# Side-chain choices for an antibody Fv against a YrzI family small protein

The site on this YrzI family small protein posed a problem of mixed chemistry. Its mostly helical surface set acidic and amide side chains beside a methionine and a phenylalanine, so a binder had to cover nonpolar atoms without stranding polar groups that had lost their water.

Target sequence: MNAHTFFMTVRELRICQKNYFRNRDQESLKQSKHFEEMIDMEIKRVENEFRKRGLDLYSYKYKK

Starting antibody Fv: VH: QVQLQQSGPELVRPGVSVKISCKGSGYTFTGFNMHWVKQSHAESLEWIGVIKPSNGKANYNQKFKDKATMTVDISSSTAYLELARLTSEDSAIYYCARSLMNYPSMSYWGQGTLVTVSS VL: DIVMTQTPKFLLVSAGDKVTITCKASQSIDGYLTWYQQKPGQSPKLLIYYTMFRLAGVPDRFTGSGYGTDFTFTISTVQAEDLAVYFCQQGKNLPLTFGGGTKVEIK

Modelled complex:
Amino acid sequence: MNAHTFFMTVRELRICQKNYFRNRDQESLKQSKHFEEMIDMEIKRVENEFRKRGLDLYSYKYKK
Amino acid sequence: QVQLQQSGPELVRPGVSVKISCKGSGYTFTGFNMHWVKQSHAESLEWIGVIKPSNGKANYNQKFKDKATMTVDISSSTAYLELARLTSEDSAIYYCARSLMNYPSMSYWGQGTLVTVSS
Amino acid sequence: DIVMTQTPKFLLVSAGDKVTITCKASQSIDGYLTWYQQKPGQSPKLLIYYTMFRLAGVPDRFTGSGYGTDFTFTISTVQAEDLAVYFCQQGKNLPLTFGGGTKVEIK
Repeated sequence: MNAHTFFMTVRELRICQKNYFRNRDQESLKQSKHFEEMIDMEIKRVENEFRKRGLDLYSYKYKK
Repeated sequence: QVQLQQSGPELVRPGVSVKISCKGSGYTFTGFNMHWVKQSHAESLEWIGVIKPSNGKANYNQKFKDKATMTVDISSSTAYLELARLTSEDSAIYYCARSLMNYPSMSYWGQGTLVTVSS
Repeated sequence: DIVMTQTPKFLLVSAGDKVTITCKASQSIDGYLTWYQQKPGQSPKLLIYYTMFRLAGVPDRFTGSGYGTDFTFTISTVQAEDLAVYFCQQGKNLPLTFGGGTKVEIK
């Protein structure tokens, strides 16, 4: 996932979360969980790549 | 869980008016905009307008401004589309559709109401 | 009004093929583009909103991309159940407007 897509995904997650808290809409909750899973998968992907290489996560640079 | 249930098919003569209902359930009716869409054939969708149920404020496609009237009844969680002075060009399927959150996108659609205008 | 030009109008494909549908807007709509699927005898179903976000439950073989005036919808590996008419819709300006639709048939 590139930096733009990651930012847009996180931004949309926050929008869905706020909508859920405001009106308890189950659609917003469902979308929130969908985006949480996408972000969790991206975090896991990066952590696995760095573990396999023995690299420090502080060296991670999200490509454009 | 979210459901939009529309009134049944209408077979009418030219010059008559019809009023289509759309009952929303499974969500807070006043929290989401309601759209109306006309489908004349399989590859023709036209946006009629949108109504905000909390205050009854509507925005119409200029093409339908003299044809369509959208209203809501908050107490029954029902939106209405009235079509005036029908002609054969008004024969179509009419959908109500609820917005996706605050996006100008429609995530829940009614089953459609077939309007047939025949002489 | 913003005119949405959707191409192609018709596709006949085999299961497993890649399907690509394009929408061009007559002026910039930023990212406010929605893709719908309408199976025979059914109401339209929202698949993708704001160019690229799949609604929860939509399979990941459906993707969207683009920005501004040029947008693409892709089915990576089409399945028999994907037989439908697909529509784009812009949401930048009122009136909301739809593309002319793309009928996808599976052999």

Every structure and binding outcome here came from computation, with no experimental measurement. The prefixes H: and L: mark the binder's heavy and light chains, and unprefixed residue numbers belong to the target. Numbering runs sequentially along each chain. Each trial modified the best design so far, called the reference.

## H:glycine 31 to threonine, H:leucine 100 to phenylalanine, H:proline 104 to asparagine

In the starting design, H:Leu100 in CDR-H3 rested against Glu27, while H:Gly31 in CDR-H1 and H:Pro104 in CDR-H3 had no lasting target contact. Predicted engagement of the target intensified with these substitutions, and the variant became the reference.

H:Phe100 lay against both Glu27 and Gln31, H:Thr31 reached Asn23, and H:Asn104 found no steady partner. Nearby, H:Met101 exchanged Ser28 for Ile15. Broader packing plausibly helped, although no single substitution could be credited.

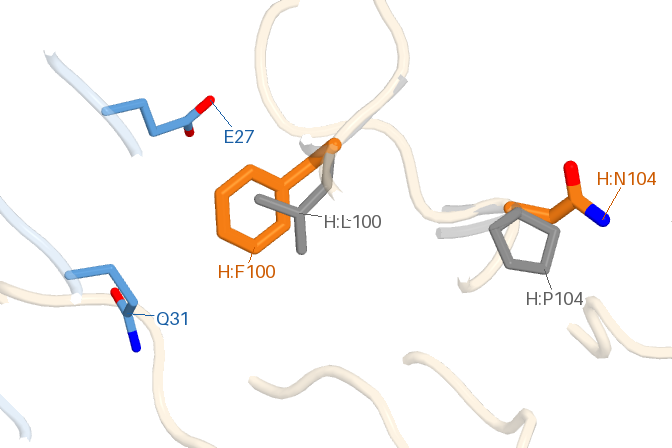
H:leucine 100 to phenylalanine and H:proline 104 to asparagine near Glu27 and Gln31, with old side chains gray, new ones orange and target residues blue. These views use one predicted model apiece and draw its polar contacts as dashes; the text follows the consensus of the predictions, so the two can differ.

## H:phenylalanine 100 to histidine, L:tyrosine 49 to asparagine, L:leucine 55 to glutamine

H:Phe100 covered Glu27 and Gln31, which L:Leu55 in CDR-L2 only grazed. The framework residue L:Tyr49 hydrogen-bonded to Glu12 and lay against it and Gln31. For binding the target, the substitutions were predicted to make the design far inferior to the reference.

The variant could not be placed reliably on the target. Exchanging three largely nonpolar side chains for more polar ones may have removed too much packing surface.

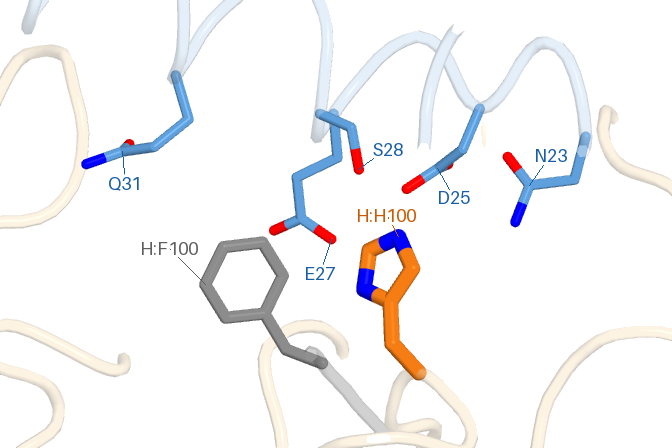
H:phenylalanine 100 to histidine, overlaid on the reference pose with Asn23, Asp25, Glu27, Ser28 and Gln31.

## H:arginine 98 to lysine

H:Arg98 in CDR-H3 formed salt bridges with Asp25 and Glu27. The lysine variant was predicted to bind more strongly and was carried forward.

H:Lys98 kept only the bridge to Glu27. The contacts did not explain the gain, though a compact charged tip may have fitted this spot more easily.

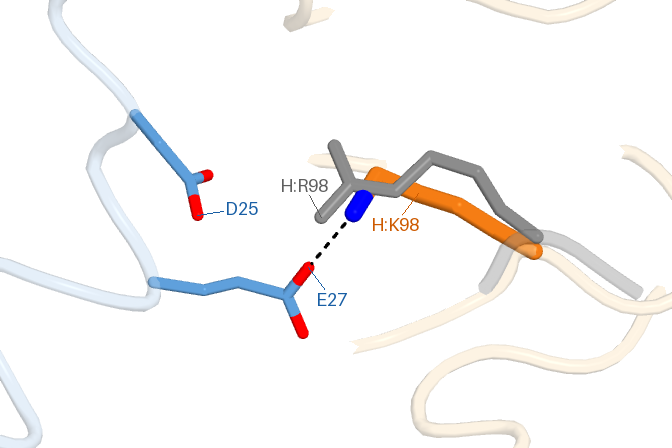
H:arginine 98 to lysine beside Asp25 and Glu27.

## H:tyrosine 108 to phenylalanine, L:tyrosine 49 to glutamate

H:Tyr108 in CDR-H3 leaned on Glu27, while L:Tyr49 hydrogen-bonded to Glu12 and contacted Gln31. When the pair was modeled, the complex was greatly destabilized, and the reference stood.

No dependable binding arrangement emerged. A carboxylate facing Glu12 would probably have been repelled, although the missing hydroxyl of H:Tyr108 could also have mattered.

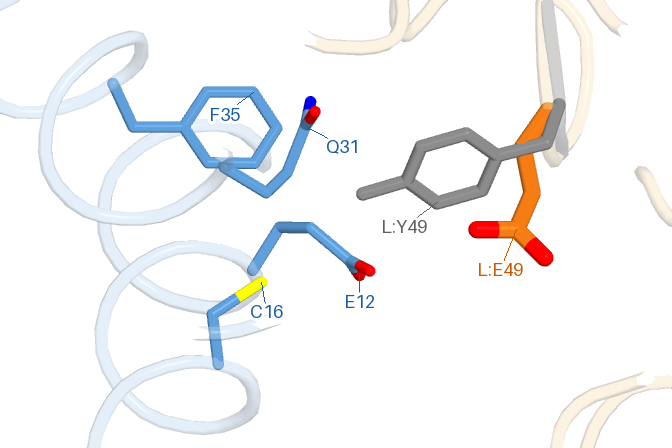
L:tyrosine 49 to glutamate, overlaid on the reference pose with Glu12, Cys16, Gln31 and Phe35.

## H:phenylalanine 100 to proline, L:phenylalanine 53 to isoleucine

H:Phe100 lay over Glu27 and Gln31, and L:Phe53 in CDR-L2 nestled against Met8, Glu12 and Phe35. Modeled with the target, the variant seemed a much weaker binder and was dropped.

Its placement was uncertain. Two contacting rings had gone together, and proline could also have distorted CDR-H3, so the cause remained unresolved.

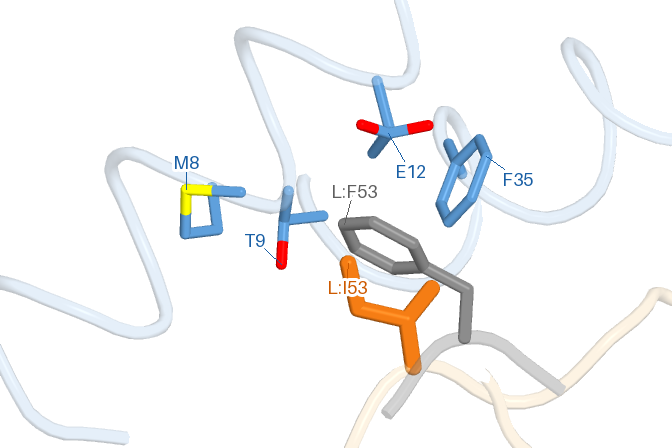
L:phenylalanine 53 to isoleucine among Met8, Thr9, Glu12 and Phe35.

## H:phenylalanine 32 to tyrosine, L:tyrosine 50 to phenylalanine

H:Phe32 in CDR-H1 sat against Asp25, in a target loop, and L:Tyr50 in CDR-L2 against Met8. Computed engagement of the target strengthened, and both substitutions entered the reference.

H:Tyr32 kept its packing and added a hydrogen bond to Asp25, while L:Phe50 only brushed Met8. A hydroxyl donor suits a carboxylate, but this trial could not apportion the gain between the two changes.

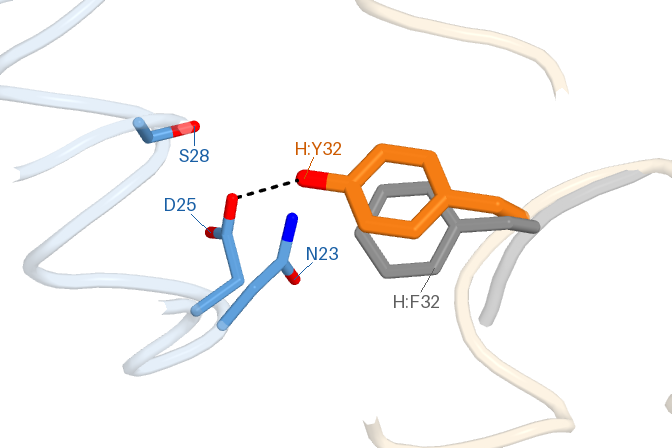
H:phenylalanine 32 to tyrosine with Asn23, Asp25 and Ser28.

## H:methionine 101 to serine, L:phenylalanine 53 to glycine, L:leucine 55 to phenylalanine

H:Met101 in CDR-H3 contacted Ile15 and Cys16, L:Phe53 covered Met8, Glu12 and Phe35, and L:Leu55 skimmed Gln31. In predicted binding, the variant fell far below the reference.

The model gave no trustworthy pose. Serine and glycine probably left two packing sites unfilled, and the effect of the added ring was unknown.

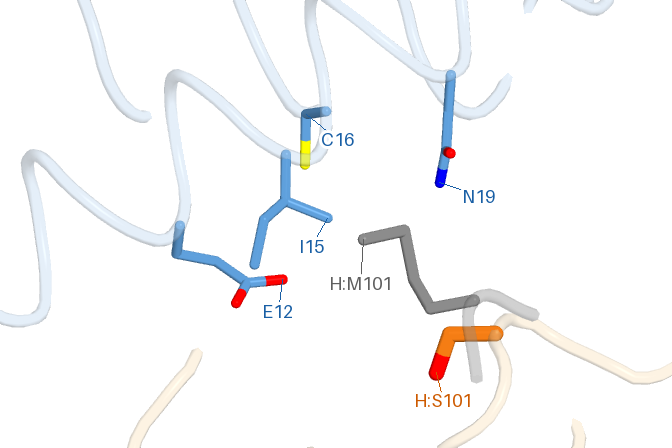
H:methionine 101 to serine, overlaid on the reference pose with Glu12, Ile15, Cys16 and Asn19.

## H:threonine 31 to aspartate, L:methionine 52 to tyrosine

H:Thr31 touched Asn23, and L:Met52 in CDR-L2 lay along Thr5 and Met8. The variant was expected to bind much less strongly and was set aside.

H:Asp31 still met Asn23, but L:Tyr52 held no steady contact. A rigid ring may have failed to follow the surface as methionine had, and the added negative charge may have been unwelcome near Asp25.

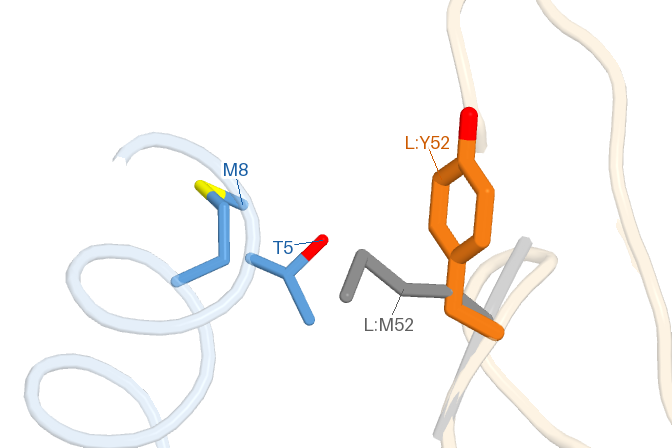
L:methionine 52 to tyrosine with Thr5 and Met8.

## H:lysine 98 to arginine, H:phenylalanine 100 to histidine

H:Lys98 paired with Glu27, and H:Phe100 spanned Glu27 and Gln31. With both substitutions modeled, the complex was strongly destabilized, so neither was kept.

H:Arg98 retained the salt bridge, whereas H:His100 lost steady contact with the target. Lysine had already outperformed arginine, and the loss of the phenyl ring's packing probably added to that cost.

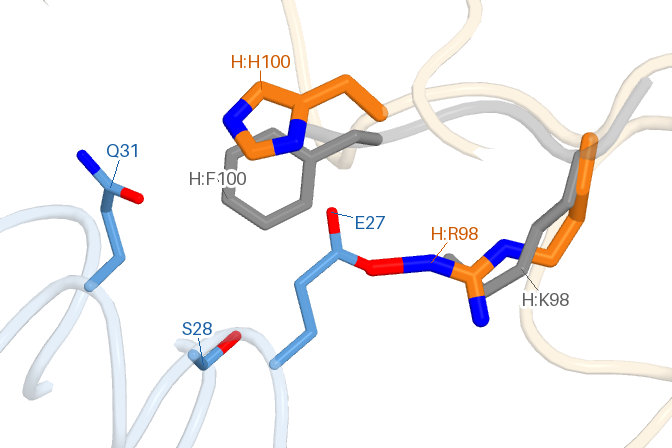
H:lysine 98 to arginine and H:phenylalanine 100 to histidine near Glu27, Ser28 and Gln31.

## L:glycine 31 to leucine

L:Gly31 in CDR-L1 had no persistent target contact. In the modeled complex, the leucine variant appeared a stronger binder, and it became the reference.

L:Leu31 just reached Met8. It may have extended the nonpolar cover around that residue, though so light a contact was only a partial explanation.

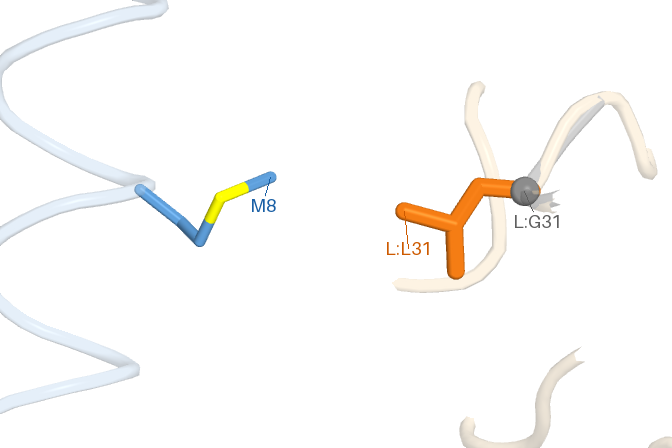
L:glycine 31 to leucine beside Met8.

## L:phenylalanine 50 to tyrosine

L:Phe50 made glancing contact with Met8 and Arg11. Predicted engagement waned when tyrosine was restored, so phenylalanine stayed.

L:Tyr50 grazed the same residues. Elsewhere L:Tyr49 gained contact with Gln31, but Asn19 lost both a hydrogen bond with H:Tyr32 and packing from H:Met101. The hydroxyl may have shifted how the Fv sat. This isolated reversal suggested that phenylalanine had contributed to the earlier paired gain.

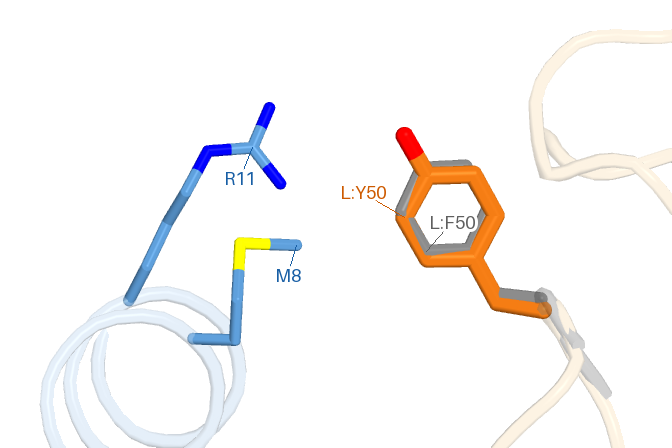
L:phenylalanine 50 to tyrosine with Met8 and Arg11.

## L:leucine 55 to glycine, L:alanine 56 to leucine

L:Leu55 brushed Gln31. Its CDR-L2 neighbor L:Ala56 fitted against Lys30, Gln31 and His34, with a backbone hydrogen bond to Gln31. The substitutions left the design far inferior to the reference in computed binding.

L:Gly55 still grazed Gln31, but L:Leu56 lost the hydrogen bond and the His34 contact. Leucine may have been too bulky for a close backbone approach, or glycine may have loosened the loop.

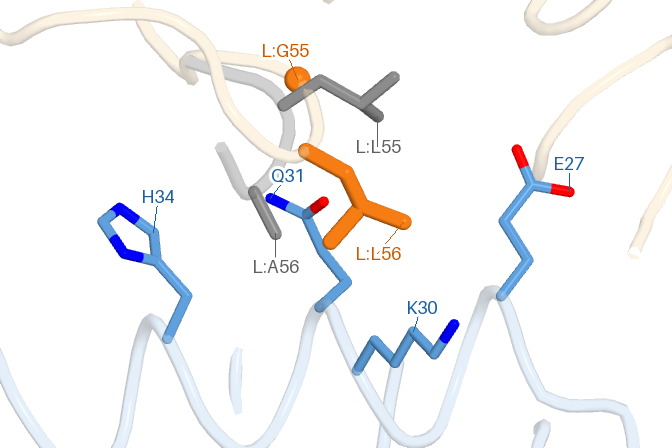
L:leucine 55 to glycine and L:alanine 56 to leucine with Glu27, Lys30, Gln31 and His34.

## L:leucine 31 to phenylalanine, L:tyrosine 49 to arginine, L:arginine 54 to lysine

L:Leu31 skimmed Met8, L:Tyr49 lay against Glu12 and hydrogen-bonded to it, and L:Arg54 in CDR-L2 made a backbone hydrogen bond to Gln31. The variant was predicted to bind far less strongly and was discarded.

L:Arg49 formed a salt bridge with Glu12, L:Lys54 made backbone hydrogen bonds to Gln31 and His34, and L:Phe31 grazed His4. However, packing disappeared between H:Tyr103 and Glu12, L:Met52 and Met8, and L:Ala56 and Gln31. The new polar links apparently did not repay the poorer fit.

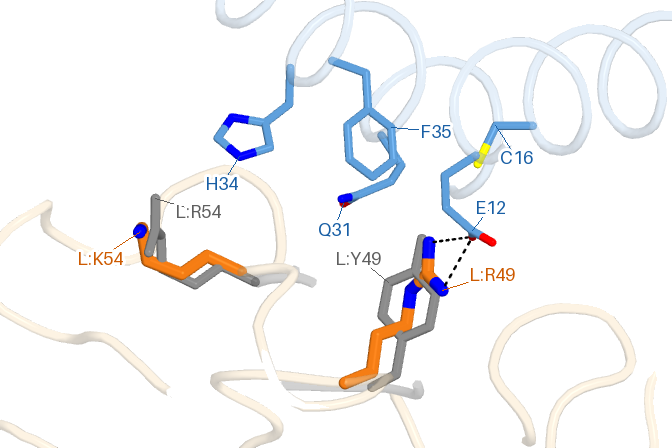
L:tyrosine 49 to arginine and L:arginine 54 to lysine with Glu12, Cys16, Gln31, His34 and Phe35.

## H:threonine 31 to leucine, H:tyrosine 103 to lysine, L:alanine 56 to lysine

H:Thr31 touched Asn23, H:Tyr103 in CDR-H3 covered and hydrogen-bonded to Glu12, and L:Ala56 sat against Lys30, Gln31 and His34. When these changes were modeled, the complex was severely destabilized, and the reference was retained.

H:Leu31 still touched Asn23, while H:Lys103 formed a salt bridge with Glu12 and L:Lys56 with Glu37. L:Lys56 kept the backbone bond to Gln31 but stopped packing against it, as L:Tyr49 began to. H:Tyr32 lost its bond to Asn19. Flexible lysines, which are costly to strip of water, may have been poor replacements for close-fitting neutral residues.

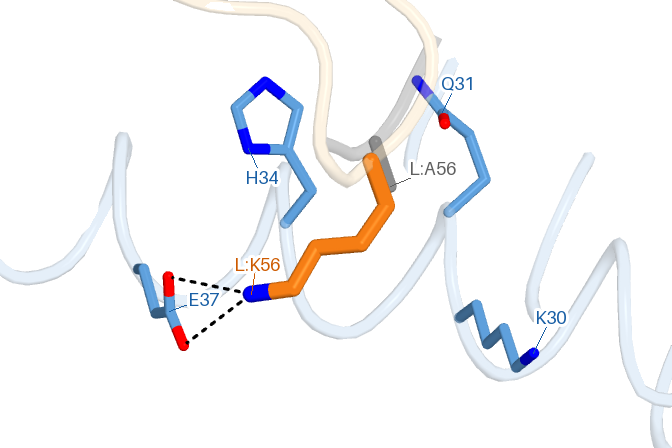
L:alanine 56 to lysine with Lys30, Gln31, His34 and Glu37.

## H:asparagine 55 to aspartate

H:Asn55 in CDR-H2 had no steady contact with the target. The modeled aspartate variant seemed about equal as a binder, and the reference was left unchanged.

H:Asp55 also lacked a partner, so its charge was presumably too remote to matter.

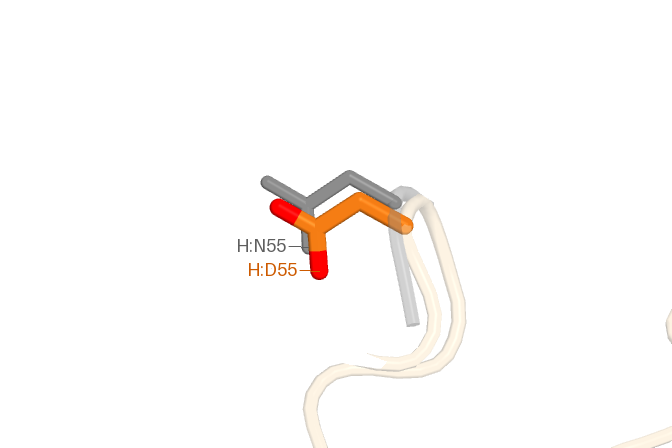
H:asparagine 55 to aspartate, with no target residue close enough to draw.

## The resulting design and what the target favored

The best design overall emerged from the L:glycine 31 to leucine trial: VH: QVQLQQSGPELVRPGVSVKISCKGSGYTFTTYNMHWVKQSHAESLEWIGVIKPSNGKANYNQKFKDKATMTVDISSSTAYLELARLTSEDSAIYYCAKSFMNYNSMSYWGQGTLVTVSS VL: DIVMTQTPKFLLVSAGDKVTITCKASQSIDLYLTWYQQKPGQSPKLLIYFTMFRLAGVPDRFTGSGYGTDFTFTISTVQAEDLAVYFCQQGKNLPLTFGGGTKVEIK

It differed from the start by H:Thr31, H:Tyr32, H:Lys98, H:Phe100, H:Asn104, L:Leu31 and L:Phe50. Its predicted binding was far better than that of the starting Fv, and its interface was modeled with confidence.

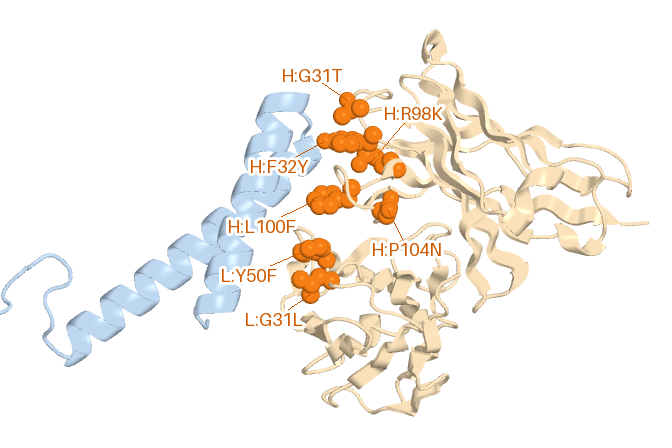
The whole final complex, with the target pale blue, the binder pale orange and side chains that differ from the start as orange spheres.

The predictions favored a different treatment for each acidic residue. Glu27 took a positive charge from H:Lys98, a nonpolar ring from H:Phe100 and a hydrogen bond from H:Ser107. Asp25 shared the hydroxyl of H:Tyr32 with Asn19. Glu12 was best served by the neutral aromatic donors H:Tyr103 and L:Tyr49.

Around Met8, the models favored nonpolar side chains: flexible L:Met52, aromatic L:Phe53 reaching to Phe35, and L:Leu31 and L:Phe50 at the rim. H:Met101 supplied a long nonpolar chain against Cys16 and Asn19, while small L:Ala56 joined L:Arg54 in backbone hydrogen bonding to Gln31.

The predictions disfavored variants that removed the central aromatic rings, put charges in place of the tyrosines at Glu12, or enlarged L:Ala56, even when new salt bridges formed. Those warnings came from combined substitutions, and only the preferences for H:Lys98, L:Leu31 and L:Phe50 rested on single changes.